Biochemist: The starting design is a 71-residue minibinder: QLLPLEEAIERFFEVVERNRAAYRAFFARLGGERGAKLLDNLNGDPEVEASVRMFLRRHADAFRRFFAENQ

Its target is a bacterial protein-tyrosine-phosphatase: MTRILFICHGNICRSPMAQFVLQHMVNERGLSGDFTIDSCAVSREELGNPVHPGTRRILAQHGIPVPAHRARQLQRQDYSRYDLLIAMEQKNLSGIRRIVGPDIQNKVHLLLCYTRSPGDIADPWYTGDFAPTYRDVTAGCQGLLQALGHI

In silico complex, binder last:
């Protein structure tokens, strides 16, 4: 059982996208029993809000289900509840450490660190362009499964 | 009197370009650098407009008062 928590600023665009992309990947491969996958926010700005329509639209275009989800904030106890805390951008990392404290067990990583091109995933909240974010999220999730030895 | 929220939001999209500087300051006051950047990127793209609607709904009371005062 691998417990994965995706984290972005608001938990309406990038981290729900990553959650549903990875959940779809493991479901398609018959691996759903090996994973617990969730997402949350560093900030309180979007608490209780649904997934952004742009995230819903890009996922639908790729045949990926979007279950009901409401933005929630990362809590200190999430550090013990998950094996990996995966951020979308560098700016998320400082917020994660502020909330959960020091990363003594080395659980906190950027999603694109699982690819050949590490870096930040663009925030489509501003740009309106969900396609490059989707490509980065998909590449990161595939690299994560490879690193975990599942593909 | 204050317009209902959803009516004020629709009117906002009709008038924002005529008073963009005031609205930029307003977005910055409510959302900081992220709020200002959101308004800077407002360009007719439905996805950016969806972000703006979510932002205004989160700040509904302040927005309705600001909109009424800046008509």
């Amino acid at each position: 059982m691998t417990r994965i928590l995706f984290i972005c600023h608001g938990n309406i665009c990038r981290s729900p996208m990553a959650q549903f992309v990875l959940q779809h990947m493991v479901n398609e491969r018959g691996l759903s029993g090996d994973f617990t996958i969730d997402s949350c926010a560093v900030s309180r700005e979007e608490l209780g809000n649904p997934v952004h329509p742009g995230t819903r639209r890009i996922l639908a275009q790729h045949g990926i289900p979007v279950p009901a989800h409401r933005a929630r904030q990362l809590q200190r106890q999430d550090y013990s509840r998950y094996d990996l805390l995966i951020a979308m951008e560098q700016k998320n990392l400082s917020g994660i450490r502020r909330i959960v404290g020091p990363d003594i067990q080395n659980k906190v990583h950027l999603l694109l660190c699982y690819t050949r091109s590490p870096g930040d995933i663009a925030d489509p909240w501003y740009t309106g362009d969900f396609a490059p974010t989707y490509r980065d999220v998909t590449a990161g999730c595939q690299g994560l499964l490879q690193a975990l030895g599942h593909i | 009197q204050l317009l209902p929220l959803e009516e004020a939001i629709e009117r906002f999209f009709e008038v924002v370009e005529r008073n963009r500087a005031a609205y930029r300051a307003f977005f910055a006051r409510l959302g900081g650098e992220r709020g200002a950047k959101l308004l800077d990127n407002l360009n007719g793209d439905p996805e950016v407009e969806a972000s703006v609607r979510m932002f205004l709904r989160r700040h509904a009371d302040a927005f309705r008062r600001f909109f009424a005062e800046n008509q």

How does the binder sit?

Structural biologist: Every structure and binding outcome here is a computed prediction, not a measurement. On binder helix 3, R34, K37, L38 and N41 gather around target W125 and Y126. On helix 4, E47, A50, S51, M54, F55 and R58 cover a surface running from target R57 past W125 to E45.

Biochemist: Step 1 is E47->D + S51->Y + D61->A. E47 pairs with target R57 and contacts G54, G128 and F130. S51 hydrogen-bonds to target H52 and the W125 backbone, while D61 has no lasting contact. Does this help or harm binding?

Structural biologist: It harms predicted binding, so the start remains our reference, the best design so far. The variant cannot be placed reliably. Tyrosine may crowd the serine's site, but the substitutions are not separated.

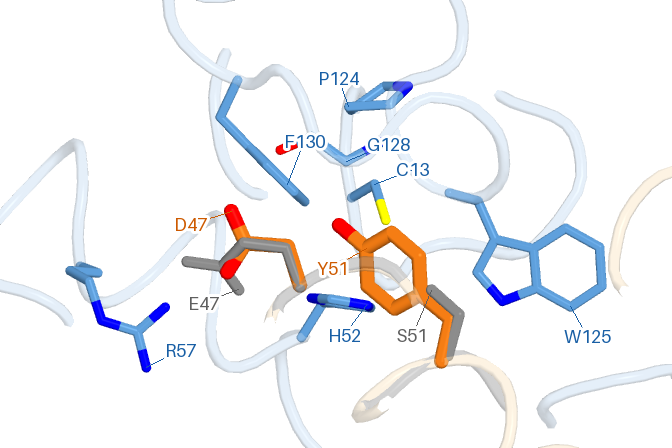
S51->Y and E47->D overlaid on the earlier pose near target H52, R57 and W125, with old side chains gray, new ones orange and target residues blue. These views use one predicted model apiece and draw its polar contacts as dashes; the discussion ignores those that don't recur across predictions.

Biochemist: Step 2 is D45->N, in a binder loop that grazes target T127 and G128. Is this a poorer binder than the reference?

Structural biologist: No, it is predicted to be better and becomes the reference. Asparagine grazes the same residues, so contacts don't explain the gain. Losing the negative charge may help.

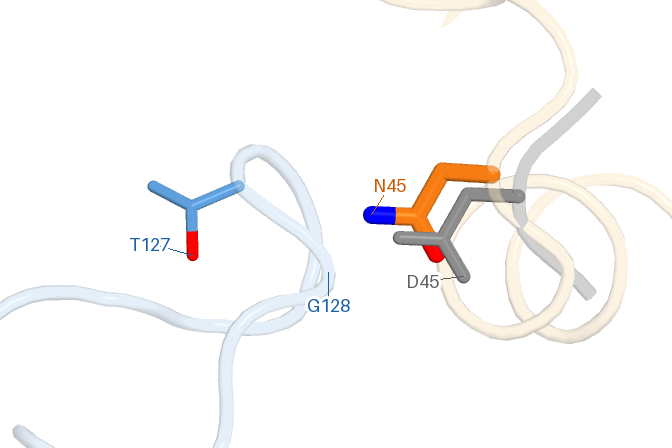
D45->N beside target T127 and G128.

Biochemist: Step 3 is R34->H + N45->Q. R34 forms salt bridges with target E45 and D123, hydrogen-bonds to H9 and Y126, and lies against W125. N45 skims target T127 and G128. Would this disrupt binding?

Structural biologist: Yes, modelled binding weakens. H34 keeps only the bond to target Y126, and Q45 still skims. Binder M54 gains contact with target W125, but N41 loses its bond to the target backbone. Histidine probably lacks arginine's reach and charge, though Q45 may contribute.

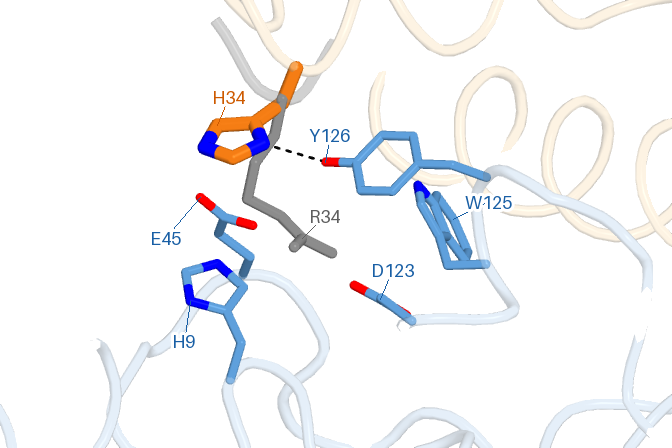
R34->H among target H9, E45, D123, W125 and Y126.

Biochemist: Step 4 is E47->D alone. The glutamate pairs with target R57 and rests on G128 and F130. Does shortening it help or harm?

Structural biologist: Neither, really, in the prediction, so the reference keeps E47. Aspartate retains those contacts and adds a backbone hydrogen bond to target H52. Either acid apparently serves.

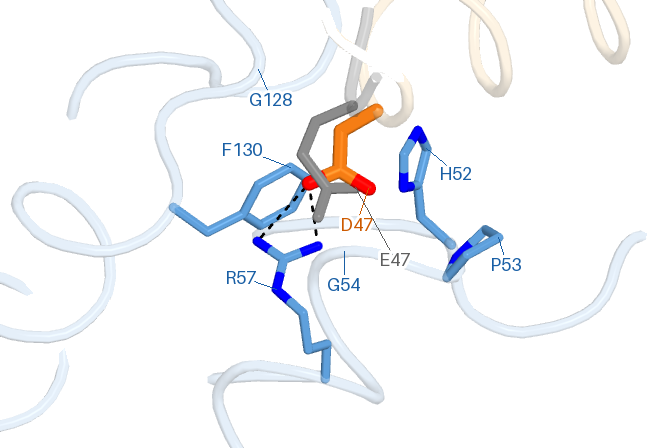
E47->D near target H52, R57, G128 and F130.

Biochemist: Step 5 is A25->E + F55->L. A25, on helix 2, has no stable target contact, and F55 leans on target W125. Is this a poorer binder?

Structural biologist: No, it is predicted to bind better, and both substitutions carry forward. L55 only brushes target W125. Binder L38 gains contact with target Y126 as R34 loses it, and E25 stays off the interface. The contacts offer no clear explanation, and neither substitution can take sole credit.

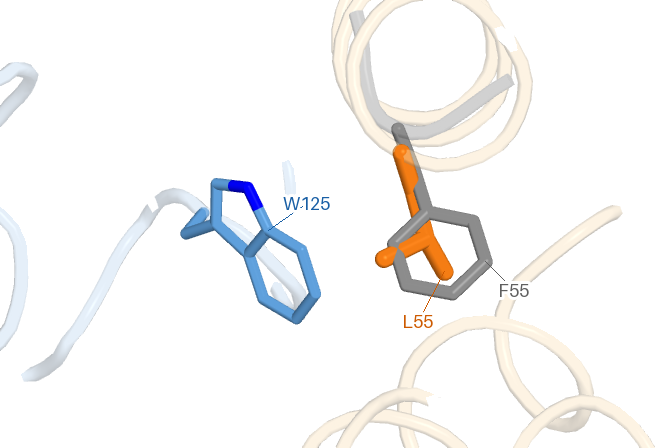
F55->L beside target W125.

Biochemist: Step 6 is L30->E, on helix 2 with no persistent target contact. Would it disrupt binding?

Structural biologist: Yes, predicted binding suffers. Glutamate makes no steady contact either, so the cause may be internal, perhaps a charge upsetting the binder's hydrophobic packing.

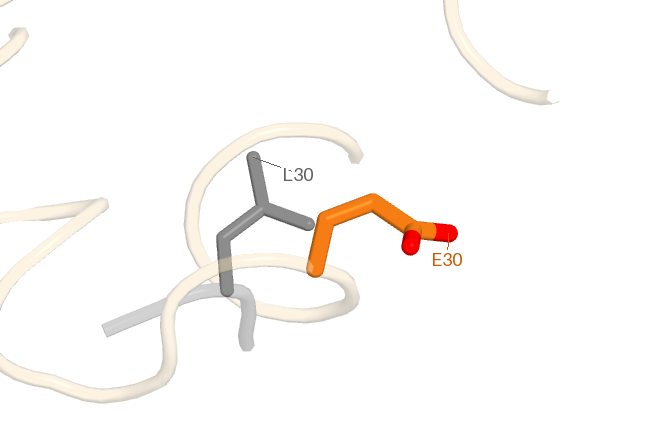
L30->E, with no target residue close enough to draw.

Biochemist: Step 7 is L30->E + E47->D, combining that leucine with the partner of target R57. Does it help or harm?

Structural biologist: It harms computed binding. D47 keeps the salt bridge and trades a hydrogen bond with target G54 for one with H52, while E30 remains uninvolved. Given the single substitutions, L30->E is the likely cause.

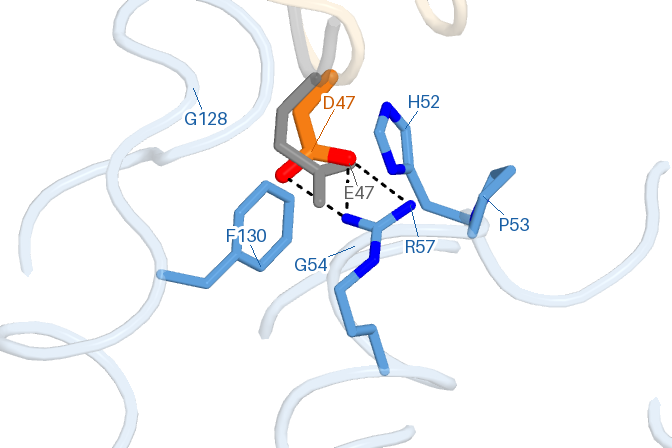
E47->D near target H52, G54 and R57.

Biochemist: Step 8 is R34->M + S51->F. R34 bridges target E45 and D123, and S51 bonds to target H52 and W125. Is this a poorer binder?

Structural biologist: Yes, far poorer by prediction, with no dependable placement. Methionine lacks the charge, and phenylalanine replaces a small hydroxyl with a bulky ring. Either could be responsible.

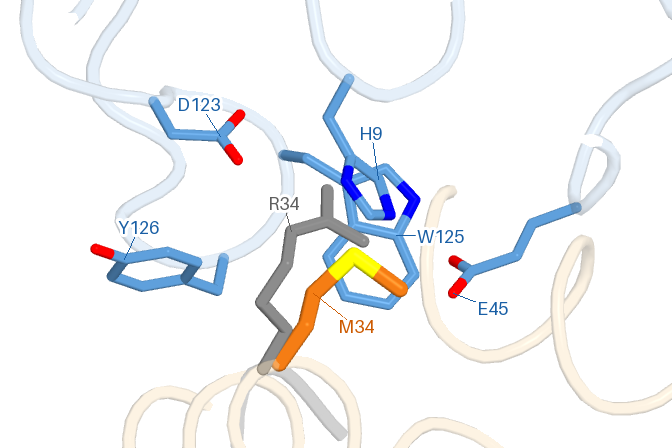
R34->M overlaid on the earlier pose near target H9, E45 and D123.

Biochemist: Step 9 is R34->V + K37->A + N41->D. Alongside R34's salt bridges, K37 and N41 lie against target Y126, with N41 bonding to its backbone. Would this disrupt binding?

Structural biologist: Yes, severely in the model, and no clear pose emerges. Together they make helix 3 more negative, which probably suits target E45 and D123 badly.

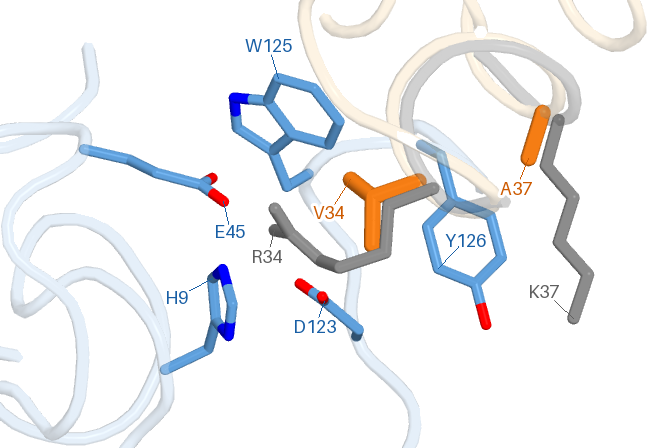
R34->V and K37->A overlaid on the earlier pose near target E45, D123 and Y126.

Biochemist: Step 10 is L38->Q + E47->D. L38 nestles against target W125 and Y126, and E47 pairs with target R57. Help or harm?

Structural biologist: Great harm to predicted binding, and the placement is uncertain. Since E47->D is tolerated in step 4, suspicion falls on putting polar glutamine against the aromatic rings, though that is not tested alone.

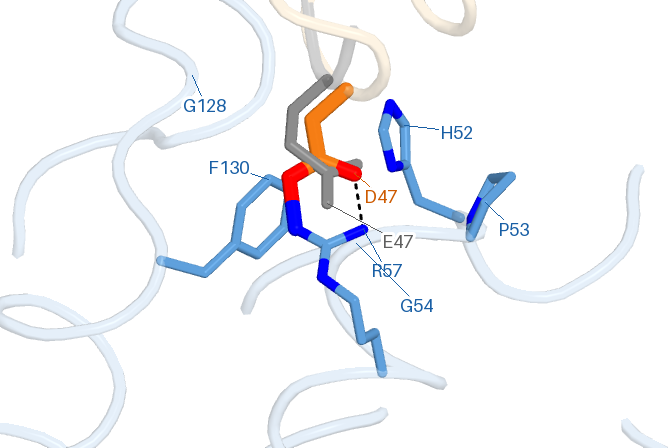
E47->D with target R57, G128 and F130.

Biochemist: Step 11 is L38->V + N41->E + R58->K. L38 and N41 meet that aromatic patch, while R58 hydrogen-bonds to the backbone of target R44, E45 and L47. Is this a poorer binder?

Structural biologist: Yes, it is expected to be much poorer. V38 retains only target W125, E41 and K58 hardly reach the old partners, and R34 loses its bond to target H9. Losses in packing and hydrogen bonding probably add up.

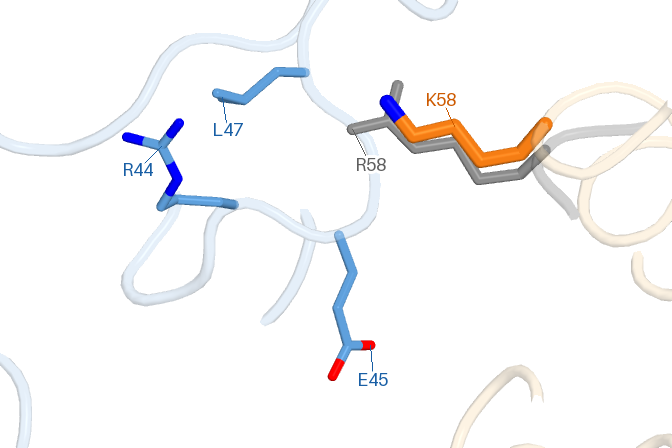
R58->K beside target R44, E45 and L47.

Biochemist: Step 12 is R34->V + L55->V. R34 engages target H9, E45, D123 and W125, and L55 just brushes that tryptophan. Would this disrupt binding?

Structural biologist: Yes, predicted binding falls sharply, with no trustworthy pose. Valine cannot form arginine's salt bridges, and it also favors helices less than either original residue, so both changes may matter.

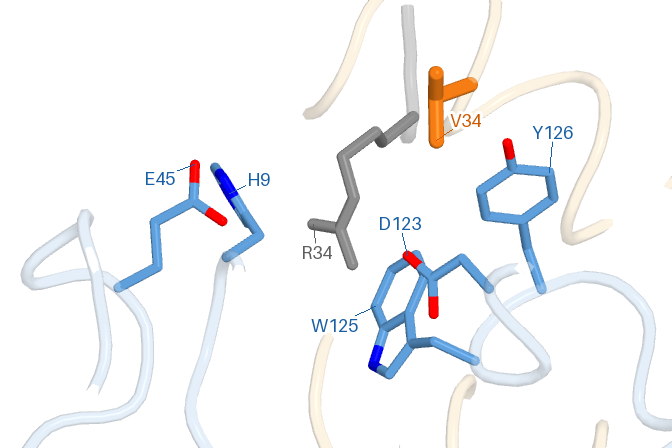
R34->V among target H9, E45, D123 and W125.

Biochemist: Step 13 is V48->A, on helix 4, lightly touching target Y126, T127 and G128. Does it help or harm?

Structural biologist: It harms modelled binding greatly. Alanine touches the same residues, and binder R34, N45 and E47 even gain packing. However, N41 and R58 lose their bonds to the backbone of target Y126 and R44, respectively. Valine's branched bulk may keep the helices seated.

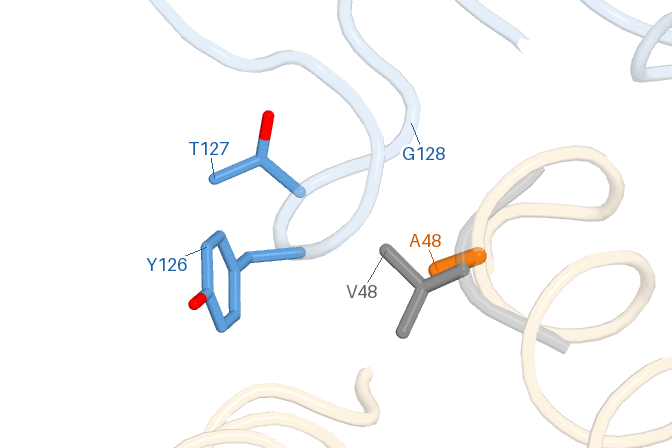
V48->A beside target Y126, T127 and G128.

Biochemist: Step 14 is R34->Q + N45->G + S51->Y. R34 pairs with the target's acids, N45 skims target T127 and G128, and S51 bonds to target H52 and W125. Is this a poorer binder?

Structural biologist: Yes, far poorer as computed, without a settled position. Lost charge, a looser loop and crowding by tyrosine are all plausible causes.

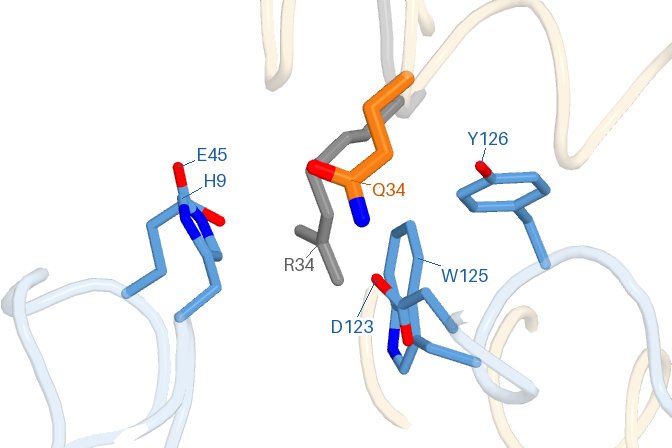
R34->Q overlaid on the earlier pose near target H9, E45 and D123.

Biochemist: Step 15 is N45->S + V48->T + A50->D. N45 and V48 lie at the edge of target T127 and G128, and A50 rests on target P53. Would this disrupt binding?

Structural biologist: No, it enhances predicted binding, and all three enter the reference. D50 stays on target P53 and adds a salt bridge to R57. T48 keeps valine's shape and light contacts, S45 has no steady contact, and E47 loses its bond to target G54. The new salt bridge may explain the gain, but no variant isolates it.

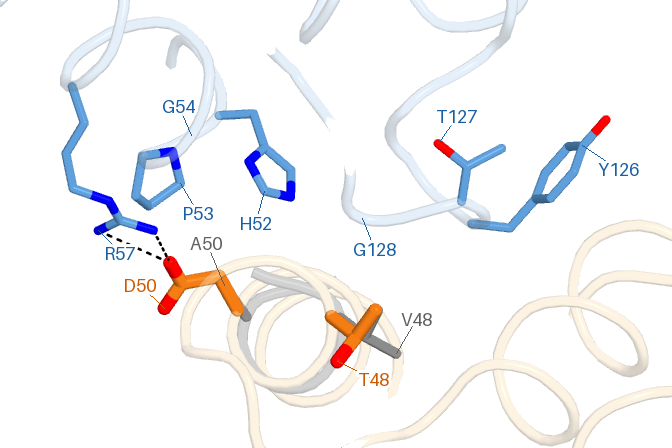
A50->D and V48->T near target P53, R57, T127 and G128.

Biochemist: Step 16 is R34->N + M54->N + R58->K. R34 bridges the target's acids, M54 covers target I12, N49 and H52, and R58 bonds to the backbone of target E45 and L47. Help or harm?

Structural biologist: Heavy harm is predicted, with no reliable pose. All three side chains get shorter, plausibly sacrificing salt bridges, hydrophobic packing and backbone bonds together.

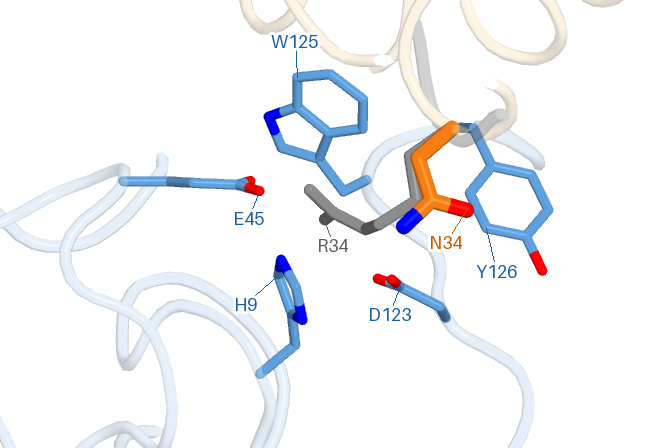
R34->N overlaid on the earlier pose near target H9, E45 and D123.

Biochemist: Step 17 is R34->E + L38->F. Both old residues lie against target W125 and Y126, and R34 also pairs with target E45 and D123. Is this a poorer binder?

Structural biologist: Yes, much poorer in the prediction, and its placement is unresolved. The target's acids probably repel glutamate, and phenylalanine may be too large.

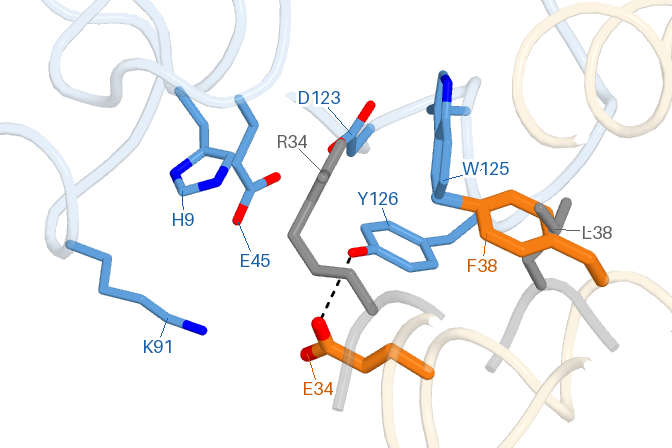
R34->E and L38->F near target E45, D123, W125 and Y126.

Biochemist: Which design is best overall?

Structural biologist: The one from step 15, carrying A25->E + D45->S + V48->T + A50->D + F55->L. It is predicted to bind far better than the start, with a confidently modelled interface.

Its sequence is: QLLPLEEAIERFFEVVERNRAAYREFFARLGGERGAKLLDNLNGSPETEDSVRMLLRRHADAFRRFFAENQ

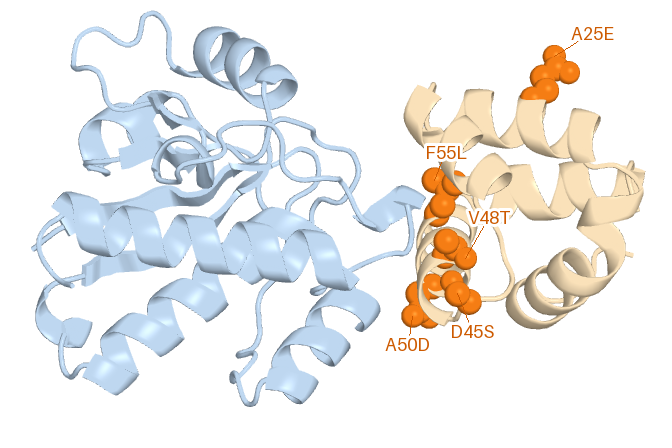
The final complex, with the target pale blue, the binder pale orange and side chains that differ from the start as orange spheres.

Biochemist: What does this target want from a binder?

Structural biologist: On helix 3, the predictions favor arginine at 34 to reach target H9, E45 and D123, with K37, L38 and N41 against the target's W125 and Y126 patch. On helix 4, they favor acids at 47 and 50 facing target R57, a small hydrogen-bonding serine at 51, methionine at 54 over target I12, and arginine at 58 for the target backbone. Leucine suffices at 55, and 48 appears to need a branched side chain such as valine or threonine.

They disfavor alanine at 48 and glutamate at 30, although neither position makes much target contact. They also disfavor variants that replace R34 or L38, shorten R58 or put an aromatic ring at 51, though those warnings rest on combined substitutions.